Q: What chemical problem does this site on a LysR family transcriptional regulator from Pseudomonadota pose?

A: An antibody Fv must fit a surface where helices, with some nonpolar side chains, adjoin strands and a loop rich in lysine and arginine. Those long residues offer both positive tips and greasy stems. All structures and binding effects here are computed, not measured.

Q: The target sequence is: MNMNSEQLELILEVIDRGNFSAAARALNRVPSAVSMAIANLEAELNLKLFKRSKNDLEPTEIALSIEPHAR

The starting binder is: VH: QVQLQESGPGLVKPSETLSLTCTVSGGSISDSLLSWIRQPPGKGLEWIGYITDSGKTNYNPSLRSRVTISVDTSKNQFSLKLSSVTAADTAVYYCARTDLSGYNISDPFDIWGQGTMVTVSS VL: DIQMTQSPSSLSASVGDRVTITCQASQDVDIALNWYQQKPGKAPKLLIYDASTLQTGVPSRFSGSGSGTDFTFTISSLQPEDIATYYCQQDHGKTDTFGLGTKVDIK

Here is the predicted structure of the unmutated complex.
Amino acid sequence: MNMNSEQLELILEVIDRGNFSAAARALNRVPSAVSMAIANLEAELNLKLFKRSKNDLEPTEIALSIEPHAR
Amino acid sequence: QVQLQESGPGLVKPSETLSLTCTVSGGSISDSLLSWIRQPPGKGLEWIGYITDSGKTNYNPSLRSRVTISVDTSKNQFSLKLSSVTAADTAVYYCARTDLSGYNISDPFDIWGQGTMVTVSS
Amino acid sequence: DIQMTQSPSSLSASVGDRVTITCQASQDVDIALNWYQQKPGKAPKLLIYDASTLQTGVPSRFSGSGSGTDFTFTISSLQPEDIATYYCQQDHGKTDTFGLGTKVDIK
Repeated sequence: MNMNSEQLELILEVIDRGNFSAAARALNRVPSAVSMAIANLEAELNLKLFKRSKNDLEPTEIALSIEPHAR
Repeated sequence: QVQLQESGPGLVKPSETLSLTCTVSGGSISDSLLSWIRQPPGKGLEWIGYITDSGKTNYNPSLRSRVTISVDTSKNQFSLKLSSVTAADTAVYYCARTDLSGYNISDPFDIWGQGTMVTVSS
Repeated sequence: DIQMTQSPSSLSASVGDRVTITCQASQDVDIALNWYQQKPGKAPKLLIYDASTLQTGVPSRFSGSGSGTDFTFTISSLQPEDIATYYCQQDHGKTDTFGLGTKVDIK
């Protein structure tokens, strides 16, 4: 799995904040830009990083395995 | 193609419990937010509450003390119970689905049942 | 709790007219705003989500715009089949709130 530092930061902020709107505020971006960036990254990697619930995102096992390395 | 159908008694006596079932066909209830919405005759839409695919519920504060939403995954169904009904609870009741598999910012109701009229009368 | 103020409550217009409906949220809802069409005796139908994204299969004469608190829904050229009541709905908070609706008729 080959990701740059910007993509890793994106994953971390979404994990830490638990939803796109809060992650967008932390990244100084609009929510739709964050959601599109995650969707594009998942399509590029052919995997799922998050499962959406009402107003919340849950990281998948793959996303949680990435988290230690992003630190 | 996912479809929703409400079922239950069309007439309920005051003080009793309104009980409705929504049957999901043509697909699974996985990755869905499942909601109940009602519309009194000639009036607007009122959200009642939802249940997530993890089993978490949230209810309209004005109804919370009287509402229970539950899911039976083996039957591909979810249900509404509204206790202690009065004439004010007369409405068309809709079940609705939100697709949680995408990354929309909003959580729209993209699929609705036909609705079922429930009348609260003696 | 977030209140949705929808206006007008009703309107009449001619076929081909541009129709505009507005919704104002009492608090910032970002783009968590949806528009529904409801014809008499039928369930509501989703037209627009994320404030401006057209649902699959919905004609391009329908559009939405706005973010935060002020939202606009437009029918660029009203057709006879567009007679309905239109509702906005926010889902930013834990509770969902609908506008009171706008009844659209052909004169």

How do they meet?

A: With each chain numbered sequentially, heavy CDR3 runs along target Arg52 and reaches the helices, while aspartates pair with target Lys51, Arg52 and Lys54. Binder residues are marked heavy or light; the others are the target's. This design is the first incumbent, the best so far, against which a candidate is judged.

Q: Light Lys94, in CDR3, grazes Asn55. What happens to affinity with serine in its place?

A: Predicted affinity holds steady, and the incumbent stays. Serine makes no lasting contact, and heavy Leu100 and Tyr103 loosen slightly. The lysine seems dispensable.

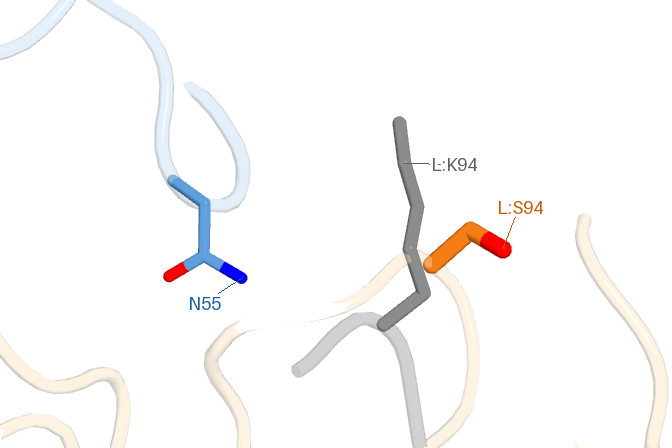
Serine in place of light Lys94 near Asn55, with the old side chain gray, the new orange and target residues blue. Throughout, dashed lines are the polar contacts of just the one model drawn; only those that persist from model to model count as bonds in the text.

Q: Heavy Asp99, in CDR3, makes a backbone hydrogen bond with Arg52. Does tryptophan there weaken or strengthen the grip?

A: It weakens the predicted grip and is dropped. No reliable pose emerges; added bulk or lost charge may unsettle the loop.

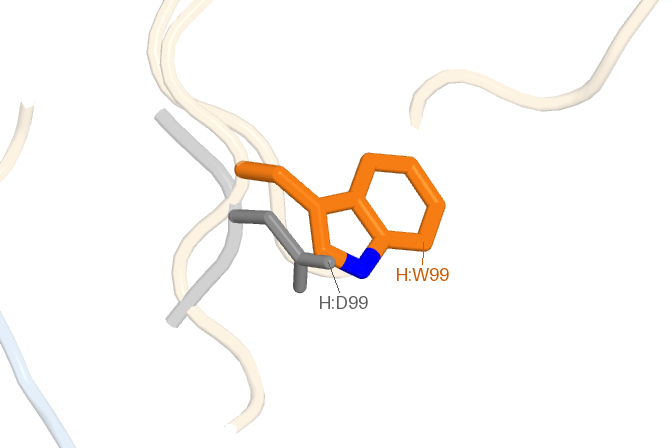
Tryptophan in place of heavy Asp99, with no target residue close enough to show.

Q: Heavy Leu33, in CDR1, rests against Lys54. How's binding affected by phenylalanine?

A: It isn't, really, in the model, so leucine stays. The ring also rests on Lys54, suggesting either nonpolar group serves.

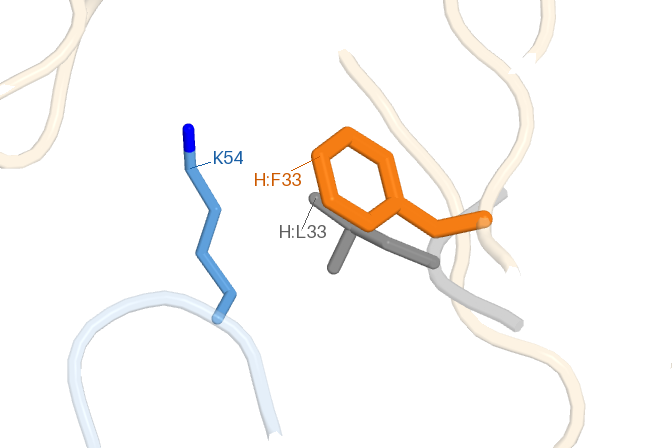
Phenylalanine in place of heavy Leu33, beside Lys54.

Q: Heavy Asn104, in CDR3, only brushes Arg52. What does aspartate do to affinity?

A: Computed affinity barely moves, so it isn't kept. Aspartate gains a backbone hydrogen bond with Arg52, but no salt bridge.

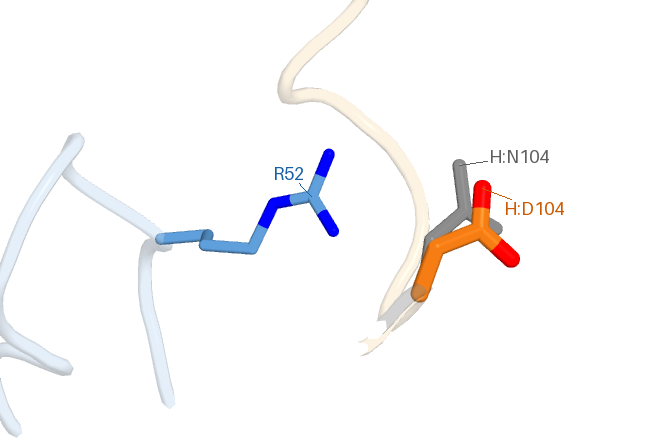
Aspartate in place of heavy Asn104, beside Arg52.

Q: Take that mutation again, with tryptophan in place of light Asp96, the CDR3 salt-bridge partner of Lys54. Weaker or stronger?

A: Far weaker, by prediction, with no dependable pose; the incumbent stays. Since heavy Asp104 alone is neutral, the likely cause is trading the lysine's counter-charge for a bulky ring.

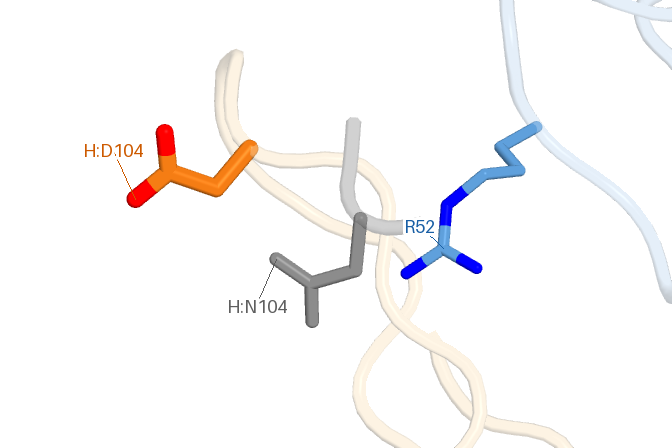
Aspartate in place of heavy Asn104 near Arg52, with the candidate laid onto the earlier pose.

Q: Heavy Ile105, in CDR3, lies against Phe20 and Pro31; light Asp30, in CDR1, skims Ser21 and Pro31. How does binding respond to arginine and asparagine in their respective places?

A: Negatively, in the prediction, and both are dropped. The pose is uncertain. Arginine plausibly suits that nonpolar patch poorly, but neither mutation is isolated.

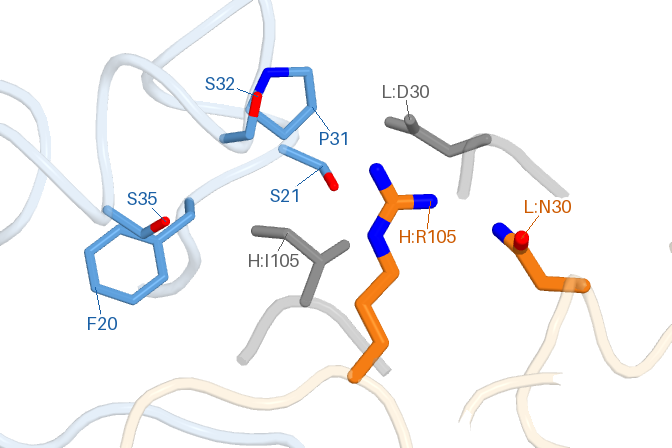
Arginine in place of heavy Ile105 and asparagine in place of light Asp30, near Phe20, Ser21 and Pro31.

Q: Heavy Asp53, in CDR2, pairs with Lys51; heavy Gly102, in CDR3, has a backbone hydrogen bond with Arg52. What happens to affinity with glutamine in place of Asp53 and tyrosine in place of Gly102?

A: Predicted affinity is about level, so neither is kept. Lys51 loses its salt bridges to heavy 53 and heavy Asp31, while the tyrosine preserves the backbone bond and heavy Tyr103 settles against Arg52. Those bridges may matter little, or be compensated.

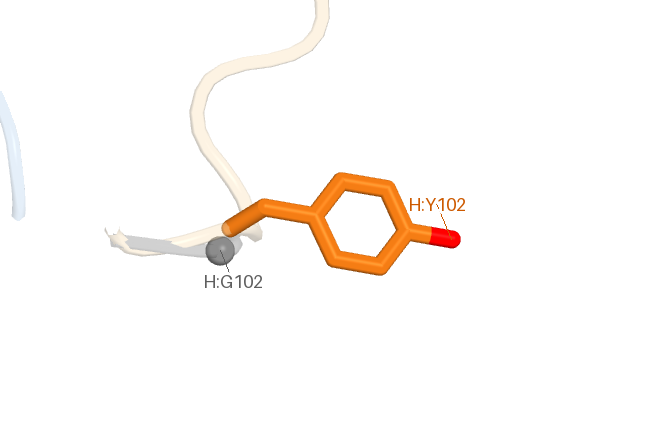
Tyrosine in place of heavy Gly102, with no target residue near enough to show.

Q: Heavy Tyr103, in CDR3, nestles against Phe20, Ile38, Ala39, Glu42 and Leu57, hydrogen bonding with Ser35, Glu42, Lys48 and the Phe50 backbone. Light Gly93, in CDR3, grazes Lys54 and Asn55. How is the grip with aspartate in place of Tyr103 and leucine in place of Gly93?

A: Much weaker, as modelled, and the incumbent stays. No convincing pose remains. Probably aspartate cannot fill the ring's space and repels Glu42, though leucine may contribute.

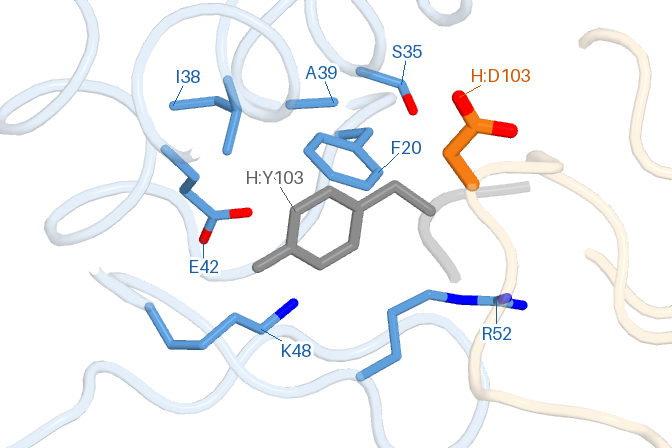
Aspartate in place of heavy Tyr103, among Phe20, Ile38, Ala39 and Glu42.

Q: Light Ala32, in CDR1, has no steady contact. How's binding affected by tyrosine?

A: Positively, by prediction, making this the incumbent. Tyrosine brushes Asn19 and Ser21, and light Ile31 now meets Pro31, although heavy Tyr103 leaves Ile38 and heavy Asp107 loses its Lys54 salt bridge. The ring may fill out the interface's edge, but the contacts explain this only partly.

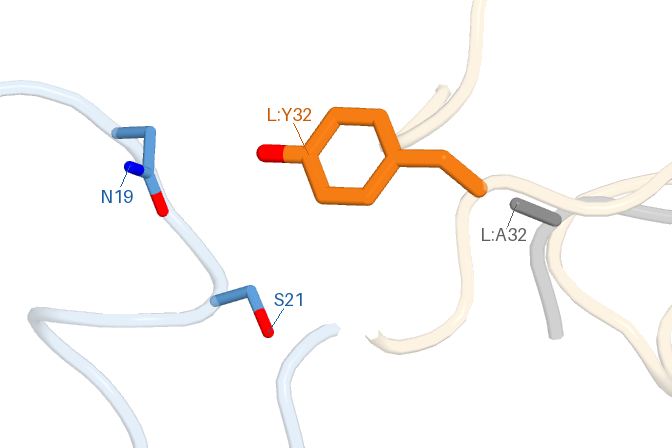
Tyrosine in place of light Ala32, near Asn19 and Ser21.

Q: Heavy Tyr50, in CDR2, leans on Lys54, and heavy Ile105 on Phe20 and Pro31. What happens to affinity with threonine in place of Tyr50 and leucine in place of Ile105?

A: Predicted affinity falls sharply, and both are dropped. Leucine keeps isoleucine's contacts, whereas threonine loses the target, despite new hydrogen bonds to Asn55 from heavy Asp107 and light Gly93. Losing the ring beside the lysine is the likelier cause.

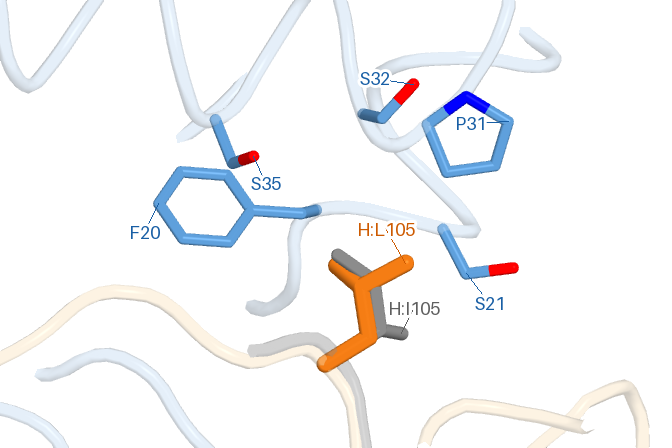
Leucine in place of heavy Ile105, near Phe20 and Pro31.

Q: Heavy Gly102 still has its backbone bond with Arg52, and heavy Asn104 skims Phe20 and Arg52. Do leucine in place of Gly102 and tyrosine in place of Asn104 alter the grip?

A: The modelled grip is essentially unchanged, so neither is kept. Both make backbone bonds with Arg52, tyrosine also leans on it, and the Ile38 contact and Lys54 bridge return. There is apparently room here, but extra contacts bring no clear benefit.

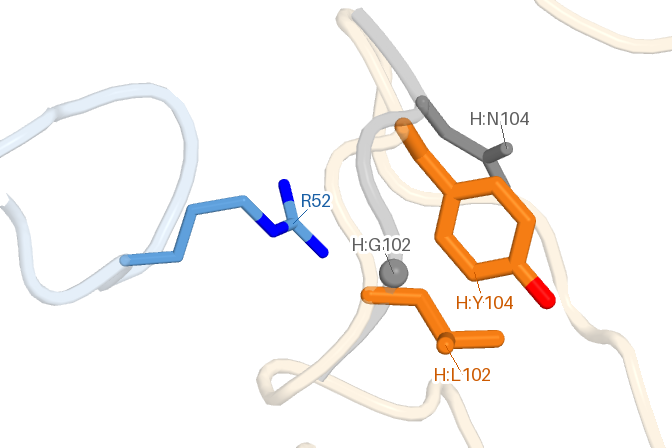
Leucine in place of heavy Gly102 and tyrosine in place of heavy Asn104, around Arg52.

Q: Heavy Ser101, in CDR3, just reaches Arg52, as does heavy Asn104. How does binding fare with tryptophan in place of Ser101 and serine in place of Asn104?

A: It is predicted to improve, and this becomes the incumbent. Tryptophan spreads over Lys48, Phe50, Lys51 and Thr60. Heavy Ser104 and Leu100 gain backbone bonds with Arg52, and heavy Ser30 with Lys51, while heavy Asp99 loses its bond and heavy Tyr103 leaves Phe20. Covering lysine stems and an aromatic ring plausibly helps, though the mutations share the credit.

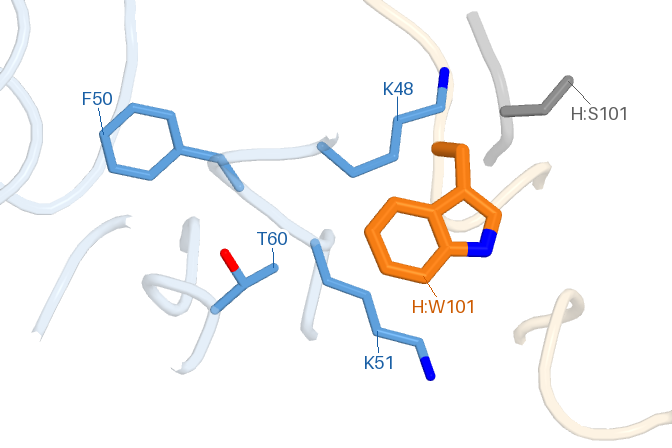
Tryptophan in place of heavy Ser101, against Lys48, Phe50, Lys51 and Thr60.

Q: Heavy Ser30, in CDR1, has that bond with Lys51. Heavy Leu100, in CDR3, touches Lys51 and Arg52, bonding backbone to backbone with the latter. What happens to affinity with glutamate in place of Ser30 and alanine in place of Leu100?

A: Computed affinity rises, and both carry forward. The backbone bonds persist, alanine lies against Lys51 only, and heavy Leu33 shifts from Lys54 to Arg52. Alanine may relieve crowding and glutamate may suit the positive surroundings, though it forms no salt bridge.

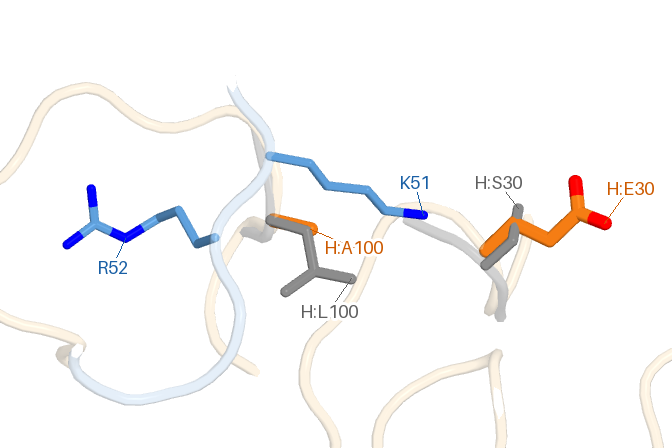
Glutamate in place of heavy Ser30 and alanine in place of heavy Leu100, near Lys51 and Arg52.

Q: Heavy Tyr103 now touches Ala39 and Glu42 and bonds with Ser35 and Glu42; heavy Ser104 bonds with Arg52. Do aspartate in place of Tyr103 and asparagine in place of Ser104 weaken or strengthen the grip?

A: They greatly weaken the predicted grip and are dropped. Backbone bonds with Ser35 and Arg52 survive, but the ring's contacts vanish. Earlier incumbents carry asparagine, so suspicion again falls on aspartate.

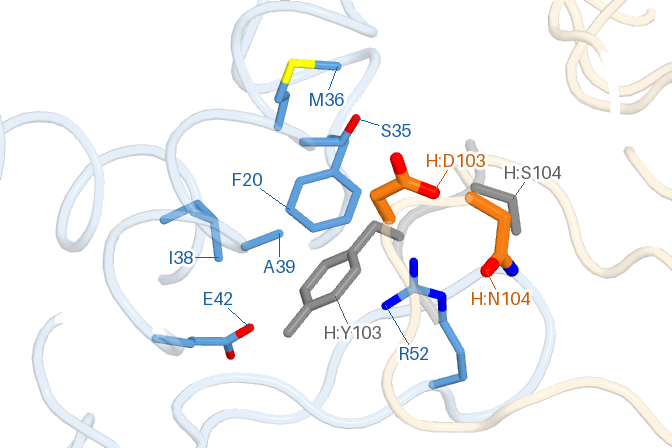
Aspartate in place of heavy Tyr103 and asparagine in place of heavy Ser104, near Ser35, Ala39, Glu42 and Arg52.

Q: Heavy Ile105 covers Phe20 and Pro31, with a backbone bond to Arg52; light Tyr32 now rests on Ser21. How's binding affected by glutamate in place of Ile105 and leucine in place of Tyr32?

A: Negatively, in the model, so the incumbent stays. Glutamate bonds with Ser21 and keeps Pro31 and Arg52, but leaves Phe20; leucine makes no steady contact. Light Asp30 loses its bond to Ser21 and bridge to Arg25, and heavy Tyr103 its Ser35 bond, though light Asp91 pairs with Lys54. The new polar contacts apparently cannot repay these losses.

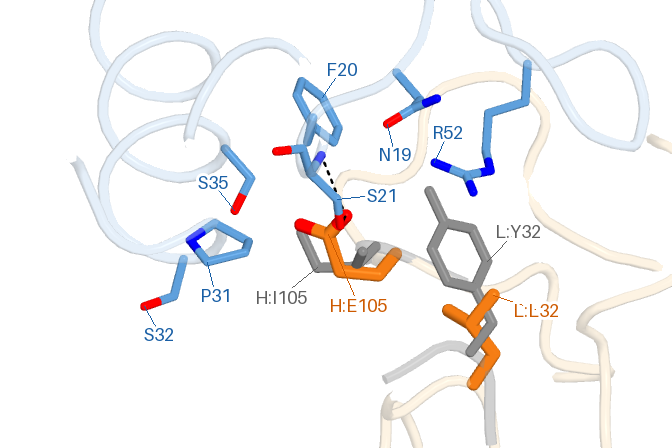
Glutamate in place of heavy Ile105 and leucine in place of light Tyr32, near Phe20, Ser21 and Pro31.

Q: Heavy Gly102 retains its backbone bond with Arg52. What happens to affinity with glutamate there?

A: Predicted affinity falls steeply, and glycine stays. The bond persists, so contacts don't explain it. Tyrosine and leucine are tolerated in earlier paired candidates, hinting at unpaired charge, or a fit that has since tightened.

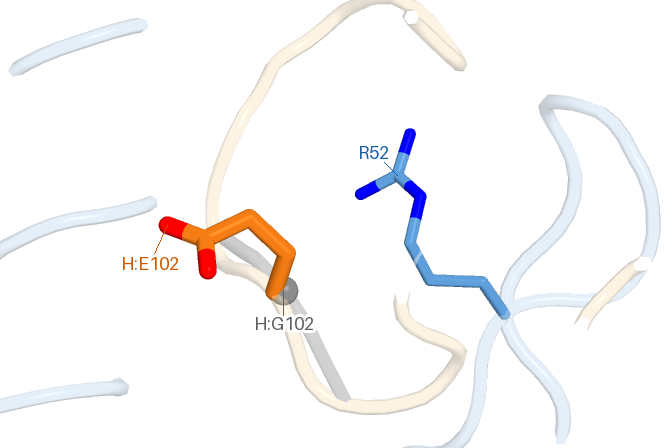
Glutamate in place of heavy Gly102, beside Arg52.

Q: Which design is best overall?

A: The one with light Tyr32 and heavy Glu30, Ala100, Trp101 and Ser104. It is predicted to bind far better than the start, with a confidently modelled interface.

Its sequence is: VH: QVQLQESGPGLVKPSETLSLTCTVSGGSIEDSLLSWIRQPPGKGLEWIGYITDSGKTNYNPSLRSRVTISVDTSKNQFSLKLSSVTAADTAVYYCARTDAWGYSISDPFDIWGQGTMVTVSS VL: DIQMTQSPSSLSASVGDRVTITCQASQDVDIYLNWYQQKPGKAPKLLIYDASTLQTGVPSRFSGSGSGTDFTFTISSLQPEDIATYYCQQDHGKTDTFGLGTKVDIK

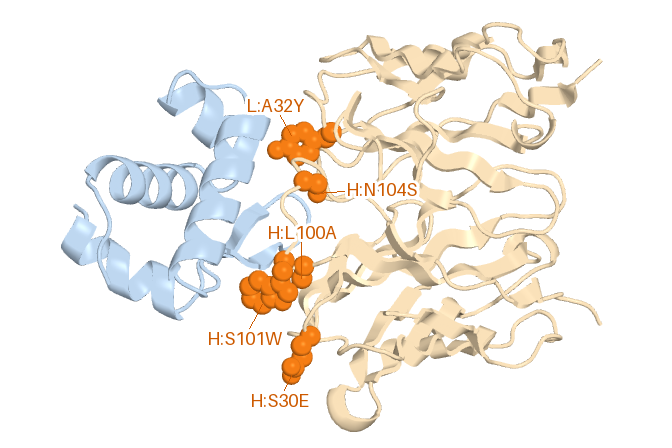
The final complex, target pale blue and binder pale orange, with mutated side chains as orange spheres.

Q: What does this target want from a binder?

A: The predictions favor a heavy CDR3 that makes backbone hydrogen bonds along Arg52 and presents nonpolar surface: tryptophan at 101 over Lys48, Phe50 and Lys51, tyrosine at 103 by Ala39 and Glu42, and an aliphatic residue at 105 on Phe20 and Pro31. Small residues suit heavy 100 and 104. Around Lys54 they favor heavy Tyr50 and light Asp96, and by Ser21, light Tyr32.

They disfavor tryptophan at heavy 99 and light 96, and charge at heavy 102, 103 or 105, although much of that evidence comes from paired mutations. Even on this positive surface, an acid's predicted value depends on where it sits.